Biochemist: A tyrosine, with both its ring and its backbone open to a partner, marks this site on a bacterial ACT domain-containing protein.

The target sequence is: MSITQLSVFVENKPGHLADALGTLAAGGVNVLSFTIADTTDYGILRLVVDQVERAEAILSSTGYTVVDHQVVCAVLPNEPGVLAAVARLVSDSGLDIEYIYLGARDSLLLKTEEFERLEILLIENGFRVLGPGDLR

The starting 83-residue minibinder is: SNNERIASIFIEDSKGKYIELPIYKGSTPEDVIKLLKEKYGQLEGKSKQHPLPFDEDASQKDKDKAEKIAEIVKKELEKLINN

A model of the two together, with the target as the first chain:
């Protein structure tokens, strides 16, 4: 039960990131979590939002190129060593994690091609995995 | 033709790594194919070319040209994947 991440291509120029985020805000879309991957001339703004379809429509109609990716959202207790334990678990499983970033309120977003296998692994090891209905 | 960038082609591999192939007003398809071939070795596993993002100031003529180049590059990418 994976989460849709929007990947938005934004020029690496002053104001362009703020413009993209401002466009979403003007449309009433809340950004729950984000990270940025850089290339030479563009930043790839990776977003988890409360209203996926609305966000994609707004960004596309404004002229942004948007691609969808699936990510796994896991709730992690805010305790020493929990993140390290998840990293060890994933490493021992042989899953290839492309990237990880923080989600809202004690959650972690993990990107892998094998997102269904990652969901099962996390659930079997006692972690709560959030689906689209869990994000607001 | 000049050195002004109008768009970039992004190709993502199965590891989430990207290569970027900038398209300039003066670019030919051959210029961009050369860049693809130089950078293709950086990609791991199955690769996918994304829809083309354009620079904010790109004219419709520039966008049309970039789309034609991107289509040609996509065909070349498919040849590289299958070999």
């Amino acid at each position: 039960m994976s989460i849709t991440q929007l990947s938005v291509f934004v020029e690496n120029k002053p104001g362009h990131l703020a413009d993209a985020l401002g466009t979403l805000a003007a449309g009433g879309v809340n950004v729950l979590s984000f990270t940025i991957a850089d290339t030479t001339d563009y930043g790839i703004l990776r977003l988890v939002v409360d209203q996926v379809e609305r966000a994609e429509a707004i960004l596309s109609s404004t002229g942004y190129t948007v691609v969808d990716h699936q990510v796994v959202c896991a709730v992690l207790p805010n305790e020493p060593g929990v993140l390290a334990a998840v990293a060890r678990l994933v490493s021992d499983s042989g899953l290839d994690i492309e990237y990880i970033y923080l989600g809202a309120r004690d959650s972690l977003l993990l990107k892998t091609e094998e997102f269904e296998r990652l969901e099962i692994l996390l659930i079997e090891n006692g972690f709560r995995v959030l689906g689209p209905g869990d994000l607001r | 033709s000049n050195n002004e960038r109008i768009a970039s082609i992004f190709i993502e591999d199965s590891k989430g790594k990207y290569i970027e192939l900038p398209i300039y007003k003066g670019s030919t398809p051959e210029d961009v194919i050369k860049l693809l071939k130089e950078k293709y070795g950086q990609l791991e596993g199955k690769s996918k070319q994304h829809p083309l993002p354009f620079d904010e100031d790109a004219s419709q003529k520039d966008k049309d040209k970039a789309e034609k180049i991107a289509e040609i590059v996509k065909k070349e990418l498919e040849k590289l994947i299958n070999n």

How do they meet?

Structural biologist: That tyrosine is the target's Tyr42. Binder Phe10, on the first strand, and Pro53, in a loop, lie against it and target Phe9, with polar contacts around them. All structures and binding outcomes here are computational estimates, and none has been measured. Each variant is compared with the parent, meaning the best design so far.

Biochemist: What does F10H/P53T do?

Structural biologist: It is expected to reduce affinity sharply. Both changes put more polar side chains against the target's Phe9 and Tyr42, which probably weakens a hydrophobic cluster. The variant has no reliable bound model, so its own contacts are unknown.

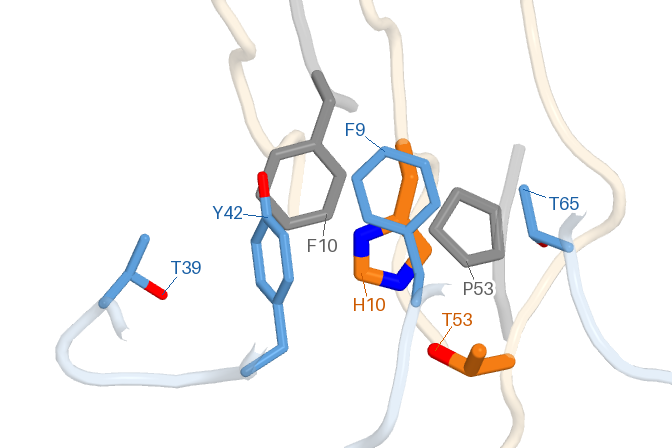
F10H/P53T beside target Phe9, Thr39, Tyr42 and Thr65, with old side chains gray, new ones orange and target residues blue. The close-ups each come from a single predicted structure, whose polar contacts are dashed; the text goes by what most predictions agree on, which may be fewer bonds.

Biochemist: And E20D/D55E/E56P?

Structural biologist: The predicted effect is strongly negative. In the parent, Glu20 on the second strand hydrogen-bonds to target Thr39 and the backbone of Thr40 and Asp41, while binder loop residues Asp55 and Glu56 bond to target Tyr42 and His16, respectively. Altered reach and a rigid proline could disturb this network, but no dependable pose shows how.

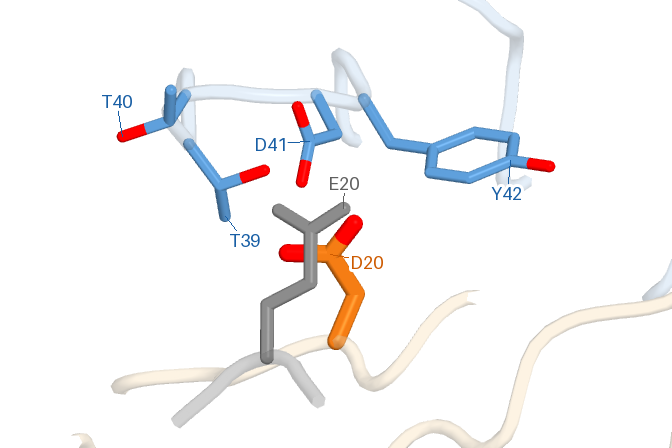
E20D with target Thr39, Thr40, Asp41 and Tyr42.

Biochemist: What about A7L/E12N, on the first strand?

Structural biologist: Affinity is expected to fall steeply. Binder Ala7 only grazes target Tyr42, and binder Glu12 hydrogen-bonds to target His69. Leucine adds bulk and asparagine shortens the reach, but with the variant's placement uncertain, neither can be singled out.

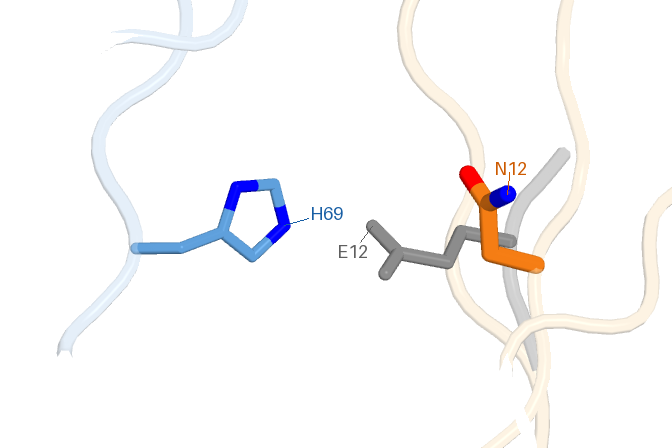
E12N near target His69, with the variant laid onto the parent's pose.

Biochemist: How does R5Q/Y18F/E20K fare?

Structural biologist: It is expected to reduce affinity greatly, and no clear binding mode emerges. Glutamine cannot keep binder Arg5's salt bridges to target Glu11 and Asp41, and lysine cannot accept hydrogen bonds as binder Glu20 can. Binder Tyr18, against target Phe9 and Ile44, also loses its hydroxyl.

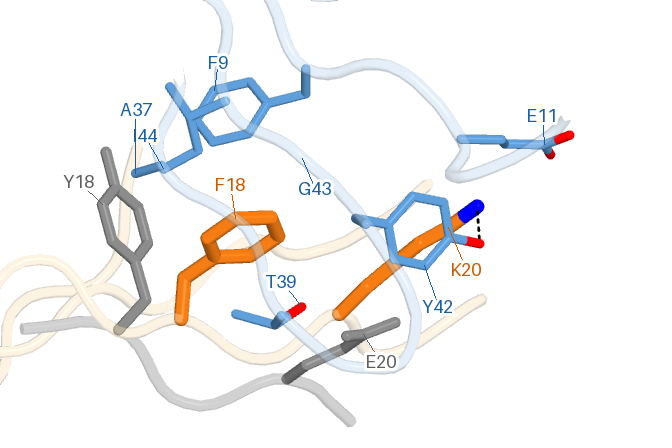
E20K and Y18F with target Phe9, Ala37, Thr39, Tyr42 and Ile44.

Biochemist: What happens with F10W/E20L?

Structural biologist: A large negative effect is predicted. Tryptophan may be too big for Phe10's place among target Phe9, Thr39 and Tyr42, and leucine cannot make Glu20's side-chain hydrogen bonds. Both are inferences, since the complex is not modelled convincingly.

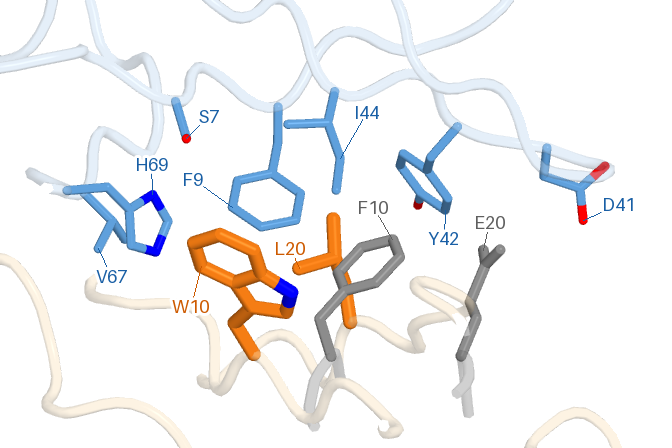
F10W/E20L amid target Phe9, Asp41, Tyr42 and Ile44.

Biochemist: And R5H/P51T?

Structural biologist: This pair is expected to enhance affinity, and it becomes the parent. In place of arginine's salt bridges, loop residue His5 hydrogen-bonds to target Asp41 and rests against Asp41 and Tyr42. On the third strand, Pro51 only brushes target Thr65 and Val67, whereas Thr51 sits against Phe9 and Val67. Closer packing around the aromatic patch may outweigh the lost charge pairs, which include binder Lys15 with target Asp96.

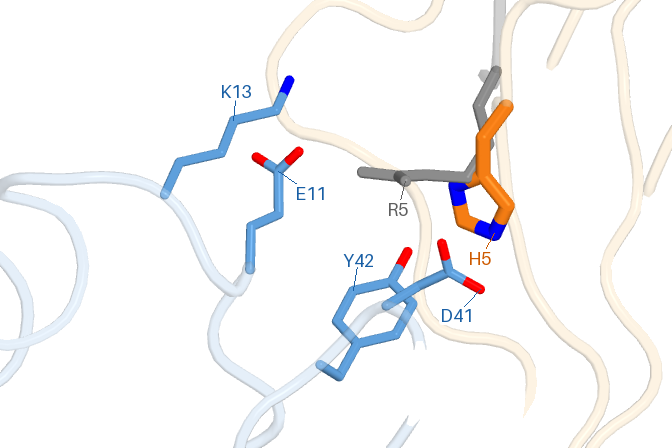
R5H with target Glu11, Lys13, Asp41 and Tyr42.

Biochemist: What comes of the loop changes L52F/D55S/D57E?

Structural biologist: The predicted effect is strongly negative, with no settled pose. In the parent, Leu52 skims target Thr65, Asp57 has no steady partner, and Asp55 hydrogen-bonds to target Tyr42 while lying near the like-charged Glu11. Position 55 has the most to lose, but that does not make it the cause.

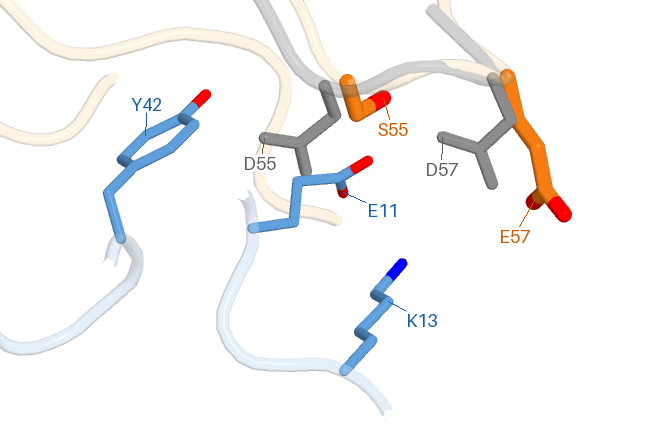
D55S and D57E near target Glu11, Lys13 and Tyr42, with the variant laid onto the parent's pose.

Biochemist: How about P22I/F54Y/D57H?

Structural biologist: It is expected to reduce affinity severely, and the binder cannot be placed reliably. Its Pro22 and Phe54 touch the target only lightly in the parent, and Asp57 makes no lasting contact, so the contacts don't explain this result.

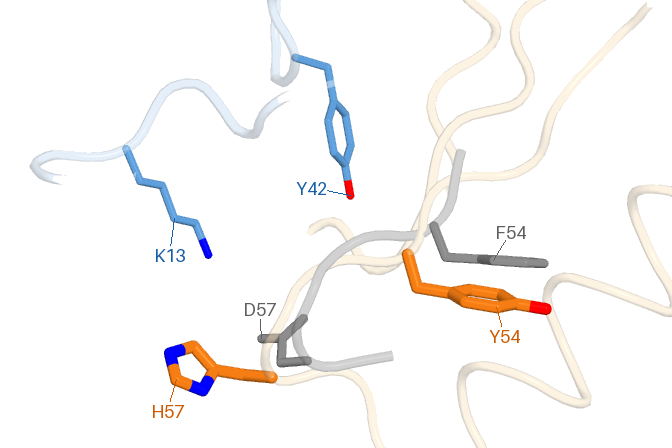
F54Y and D57H beside target Lys13 and Tyr42.

Biochemist: And S8N/D55T?

Structural biologist: The predicted effect is negative. Asn8, on the first strand, keeps serine's contact with target Tyr42 and adds a hydrogen bond to Asp41. Binder Thr55 still touches target Glu11 but gives up aspartate's bonds to Tyr42 without forming another, and binder Glu12 loses its bond to target His69. The losses seem to outweigh the gains.

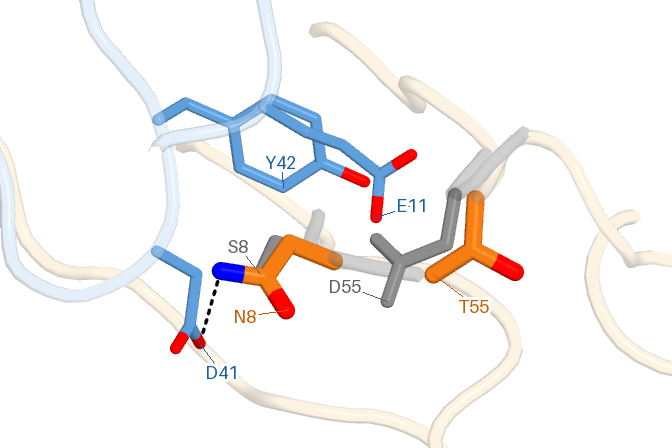
S8N/D55T with target Glu11, Asp41 and Tyr42.

Biochemist: What about just L52F/D55S?

Structural biologist: Expected affinity drops sharply, so the earlier loss does not require D57E. A bulky ring replaces a leucine that hardly meets target Thr65, and serine replaces the aspartate bonded to target Tyr42. Without a trustworthy pose, their roles stay unresolved.

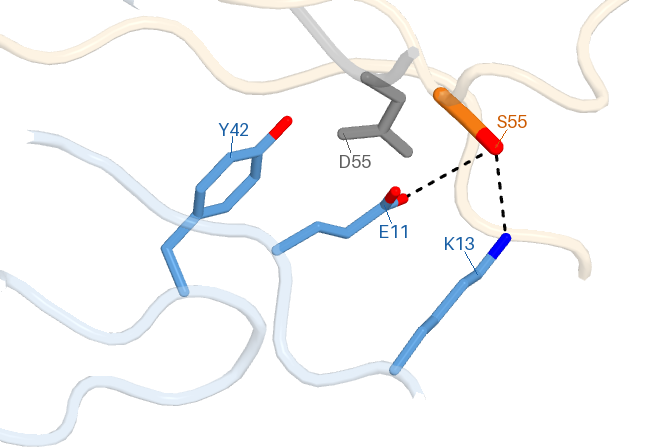
D55S beside target Glu11, Lys13 and Tyr42.

Biochemist: And Y18F/D55S?

Structural biologist: Again the predicted effect is strongly negative, with no well-defined complex. In this parent, Tyr18 makes only glancing contact with target Thr39, Ile44 and Arg46. Losing Asp55's bonds may matter in this background, but D55S is not tested alone.

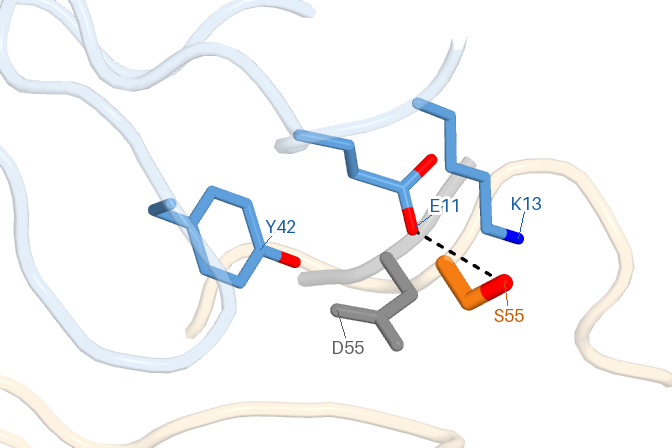
D55S with target Glu11, Lys13 and Tyr42.

Biochemist: What does E12F/Q49E/D55S do?

Structural biologist: It is expected to enhance affinity greatly, and all three changes carry forward. Binder Glu12 bonds to target His69 but sits near the acidic Glu98 and Glu113; Phe12 instead nestles against target Phe9, Ile44 and His69. On the third strand, Glu49 hydrogen-bonds to that histidine, which glutamine scarcely reaches. Binder Ser55 trades the bonds to target Tyr42 for one to Glu11, removing another like-charge pairing. More hydrophobic burial and less repulsion plausibly explain the gain. Serine at 55 is evidently acceptable in this company.

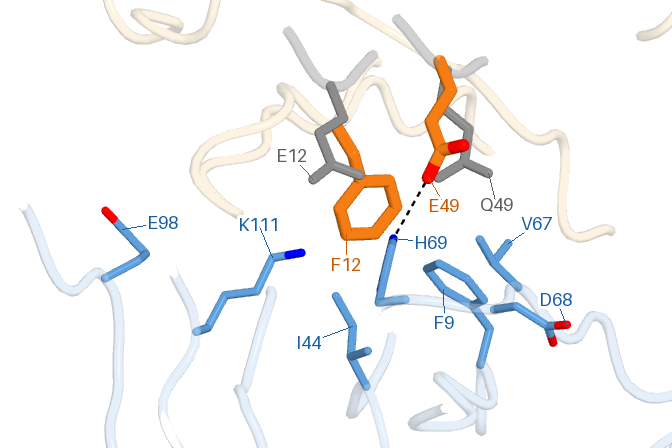
E12F and Q49E among target Phe9, Ile44, Val67, His69 and Glu98.

Biochemist: How does E49D/P53M/F54H compare?

Structural biologist: A large reduction in affinity is predicted, and the binding mode is uncertain. Aspartate may fall short of target His69. The parent's Pro53 fits against target Phe9, Tyr42 and Thr65, and both it and binder Phe54 make backbone hydrogen bonds with Tyr42, so replacing them could unsettle the loop.

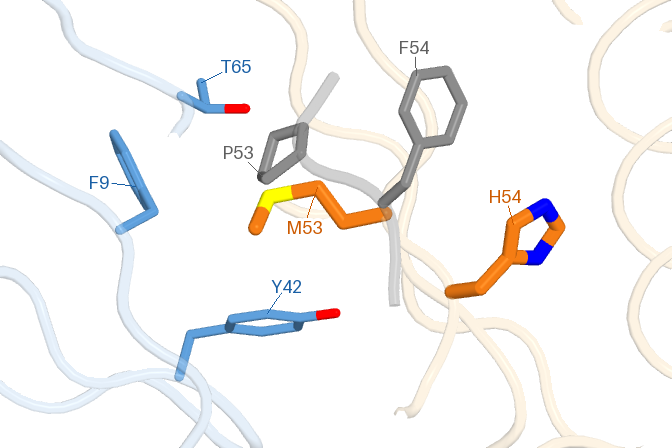
P53M and F54H with target Phe9, Tyr42 and Thr65.

Biochemist: And Y18F/H50F?

Structural biologist: The predicted effect is positive, making this the parent. Binder Phe18 touches target Ala37, Thr39 and Ile44 just as tyrosine does, and position 50, on the third strand, has no steady contact before or after. Shedding a hydroxyl may suit that largely nonpolar patch, but the contacts don't account for the gain, and Y18F also appears in variants that lose ground.

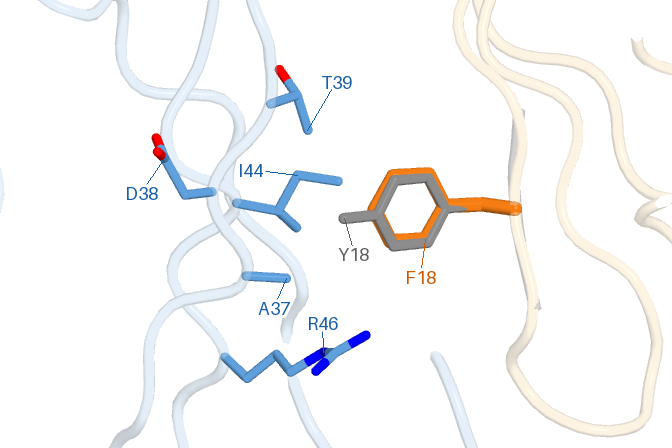
Y18F beside target Ala37, Thr39, Ile44 and Arg46.

Biochemist: What about F12Q/S14Q?

Structural biologist: It is expected to reduce affinity sharply. Gln12 keeps none of phenylalanine's packing with target Phe9, Ile44 and His69. In the following loop, Gln14 touches target Asp96 and Glu113 but lacks serine's hydrogen bond to Glu113, and binder Lys15 loses the salt bridge it makes to Asp96 in this parent. Uncovering the hydrophobic patch is a likely contributor.

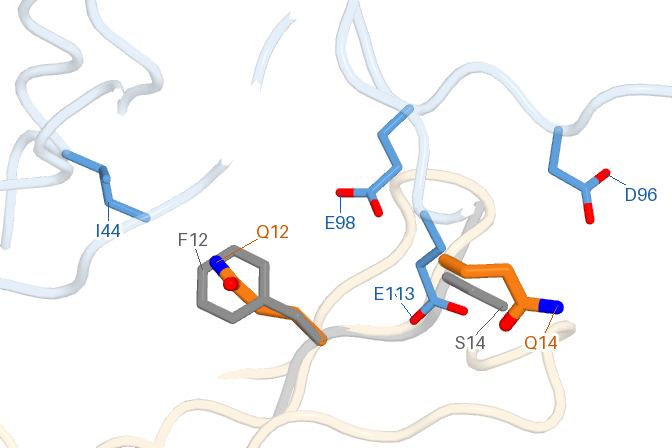
F12Q/S14Q near target Ile44, Asp96, Glu98 and Glu113, with the parent laid onto the variant's pose.

Biochemist: And S8T/S14G?

Structural biologist: Here the predicted effect is negative. Either residue at position 8 only grazes target Asp41 and Tyr42. Glycine removes Ser14's hydrogen bond to target Glu113 and may loosen the loop. Binder Phe10 and Phe12 also lose touch with target Ile44 and His69, respectively.

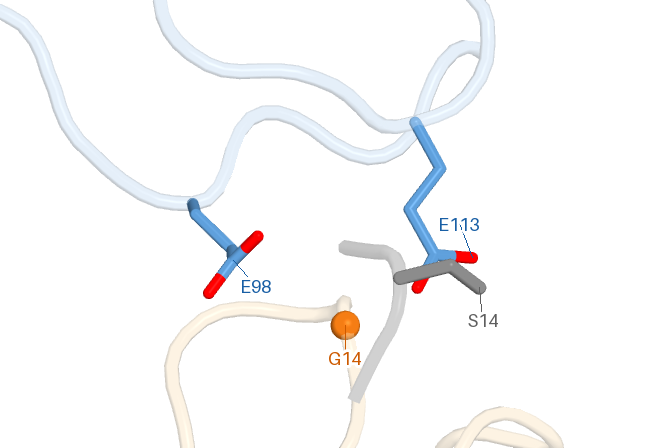
S14G with target Glu98 and Glu113.

Biochemist: What happens with K46R/E56Q?

Structural biologist: The predicted effect is about neutral, so the parent stays. Loop residue Arg46 forms a salt bridge with target Glu113 in place of lysine's backbone bond and packing. Binder Gln56 sheds the like charge near target Glu11 and still lies against His16, though without the hydrogen bond. These and the shifts elsewhere appear to cancel.

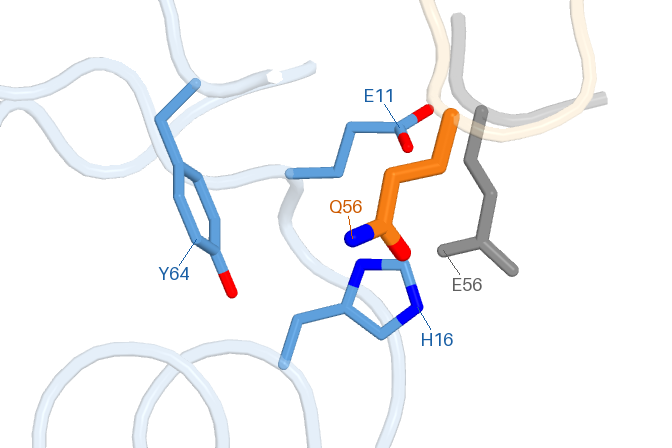
E56Q beside target Glu11, His16 and Tyr64.

Biochemist: How about F12R/K15P/P22Q?

Structural biologist: It is expected to reduce affinity greatly, leaving no credible pose. Arginine brings charge to Phe12's largely hydrophobic seat, and proline cannot keep Lys15's salt bridge to target Asp96. Either could be costly, while binder Pro22 only brushes target Asp41.

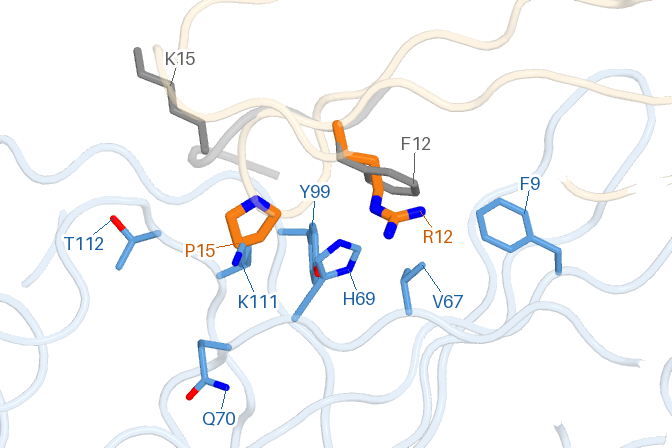
F12R and K15P near target Phe9, Val67, His69 and Lys111, with the variant laid onto the parent's pose.

Biochemist: And S14I/K17E/K46H?

Structural biologist: The predicted effect is strongly negative. Binder Ile14 touches target Glu113 without serine's hydrogen bond. On the second strand, Lys17's salt bridge to target Glu98 disappears with the charge reversal, and binder His46 loses lysine's hold on Glu113. Together they probably release the acidic edge of the site.

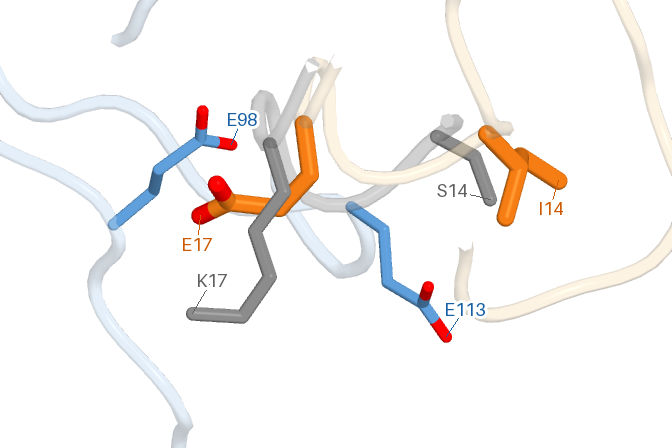
S14I and K17E with target Glu98 and Glu113.

Biochemist: Which design comes out best overall?

Structural biologist: The one carrying R5H/E12F/Y18F/Q49E/H50F/P51T/D55S. Its interface is confidently modelled, and its predicted affinity is far better than the starting design's.

Its sequence is: SNNEHIASIFIFDSKGKFIELPIYKGSTPEDVIKLLKEKYGQLEGKSKEFTLPFSEDASQKDKDKAEKIAEIVKKELEKLINN

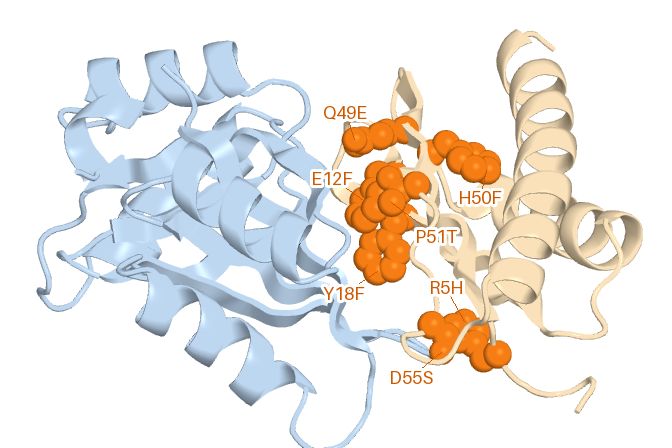
The whole final complex, with the target pale blue, the binder pale orange and side chains that differ from the start as orange spheres.

Biochemist: So what does this target want from a binder?

Structural biologist: The predictions favor a hydrophobic center, with binder Phe10, Phe12 and Phe18 covering the target surface around Phe9, Tyr42 and Ile44, helped by compact Thr51 and Pro53 and by His5 beside the tyrosine. Around it they favor hydrogen-bonding side chains of suitable reach: binder Glu20 for target Thr39 and Thr40, Glu49 for His69, and Ser55 for Glu11. The target's acidic edge, Asp96, Glu98 and Glu113, suits donors and positive charges such as binder Ser14, Lys15, Lys17 and lysine or arginine at 46.

They disfavor polar or charged residues at binder position 12, acids facing that edge, and variants that replace Phe10, Glu20 or Pro53. Because every variant combines changes, these preferences are inferences, and the same change can appear in both a gain and a loss.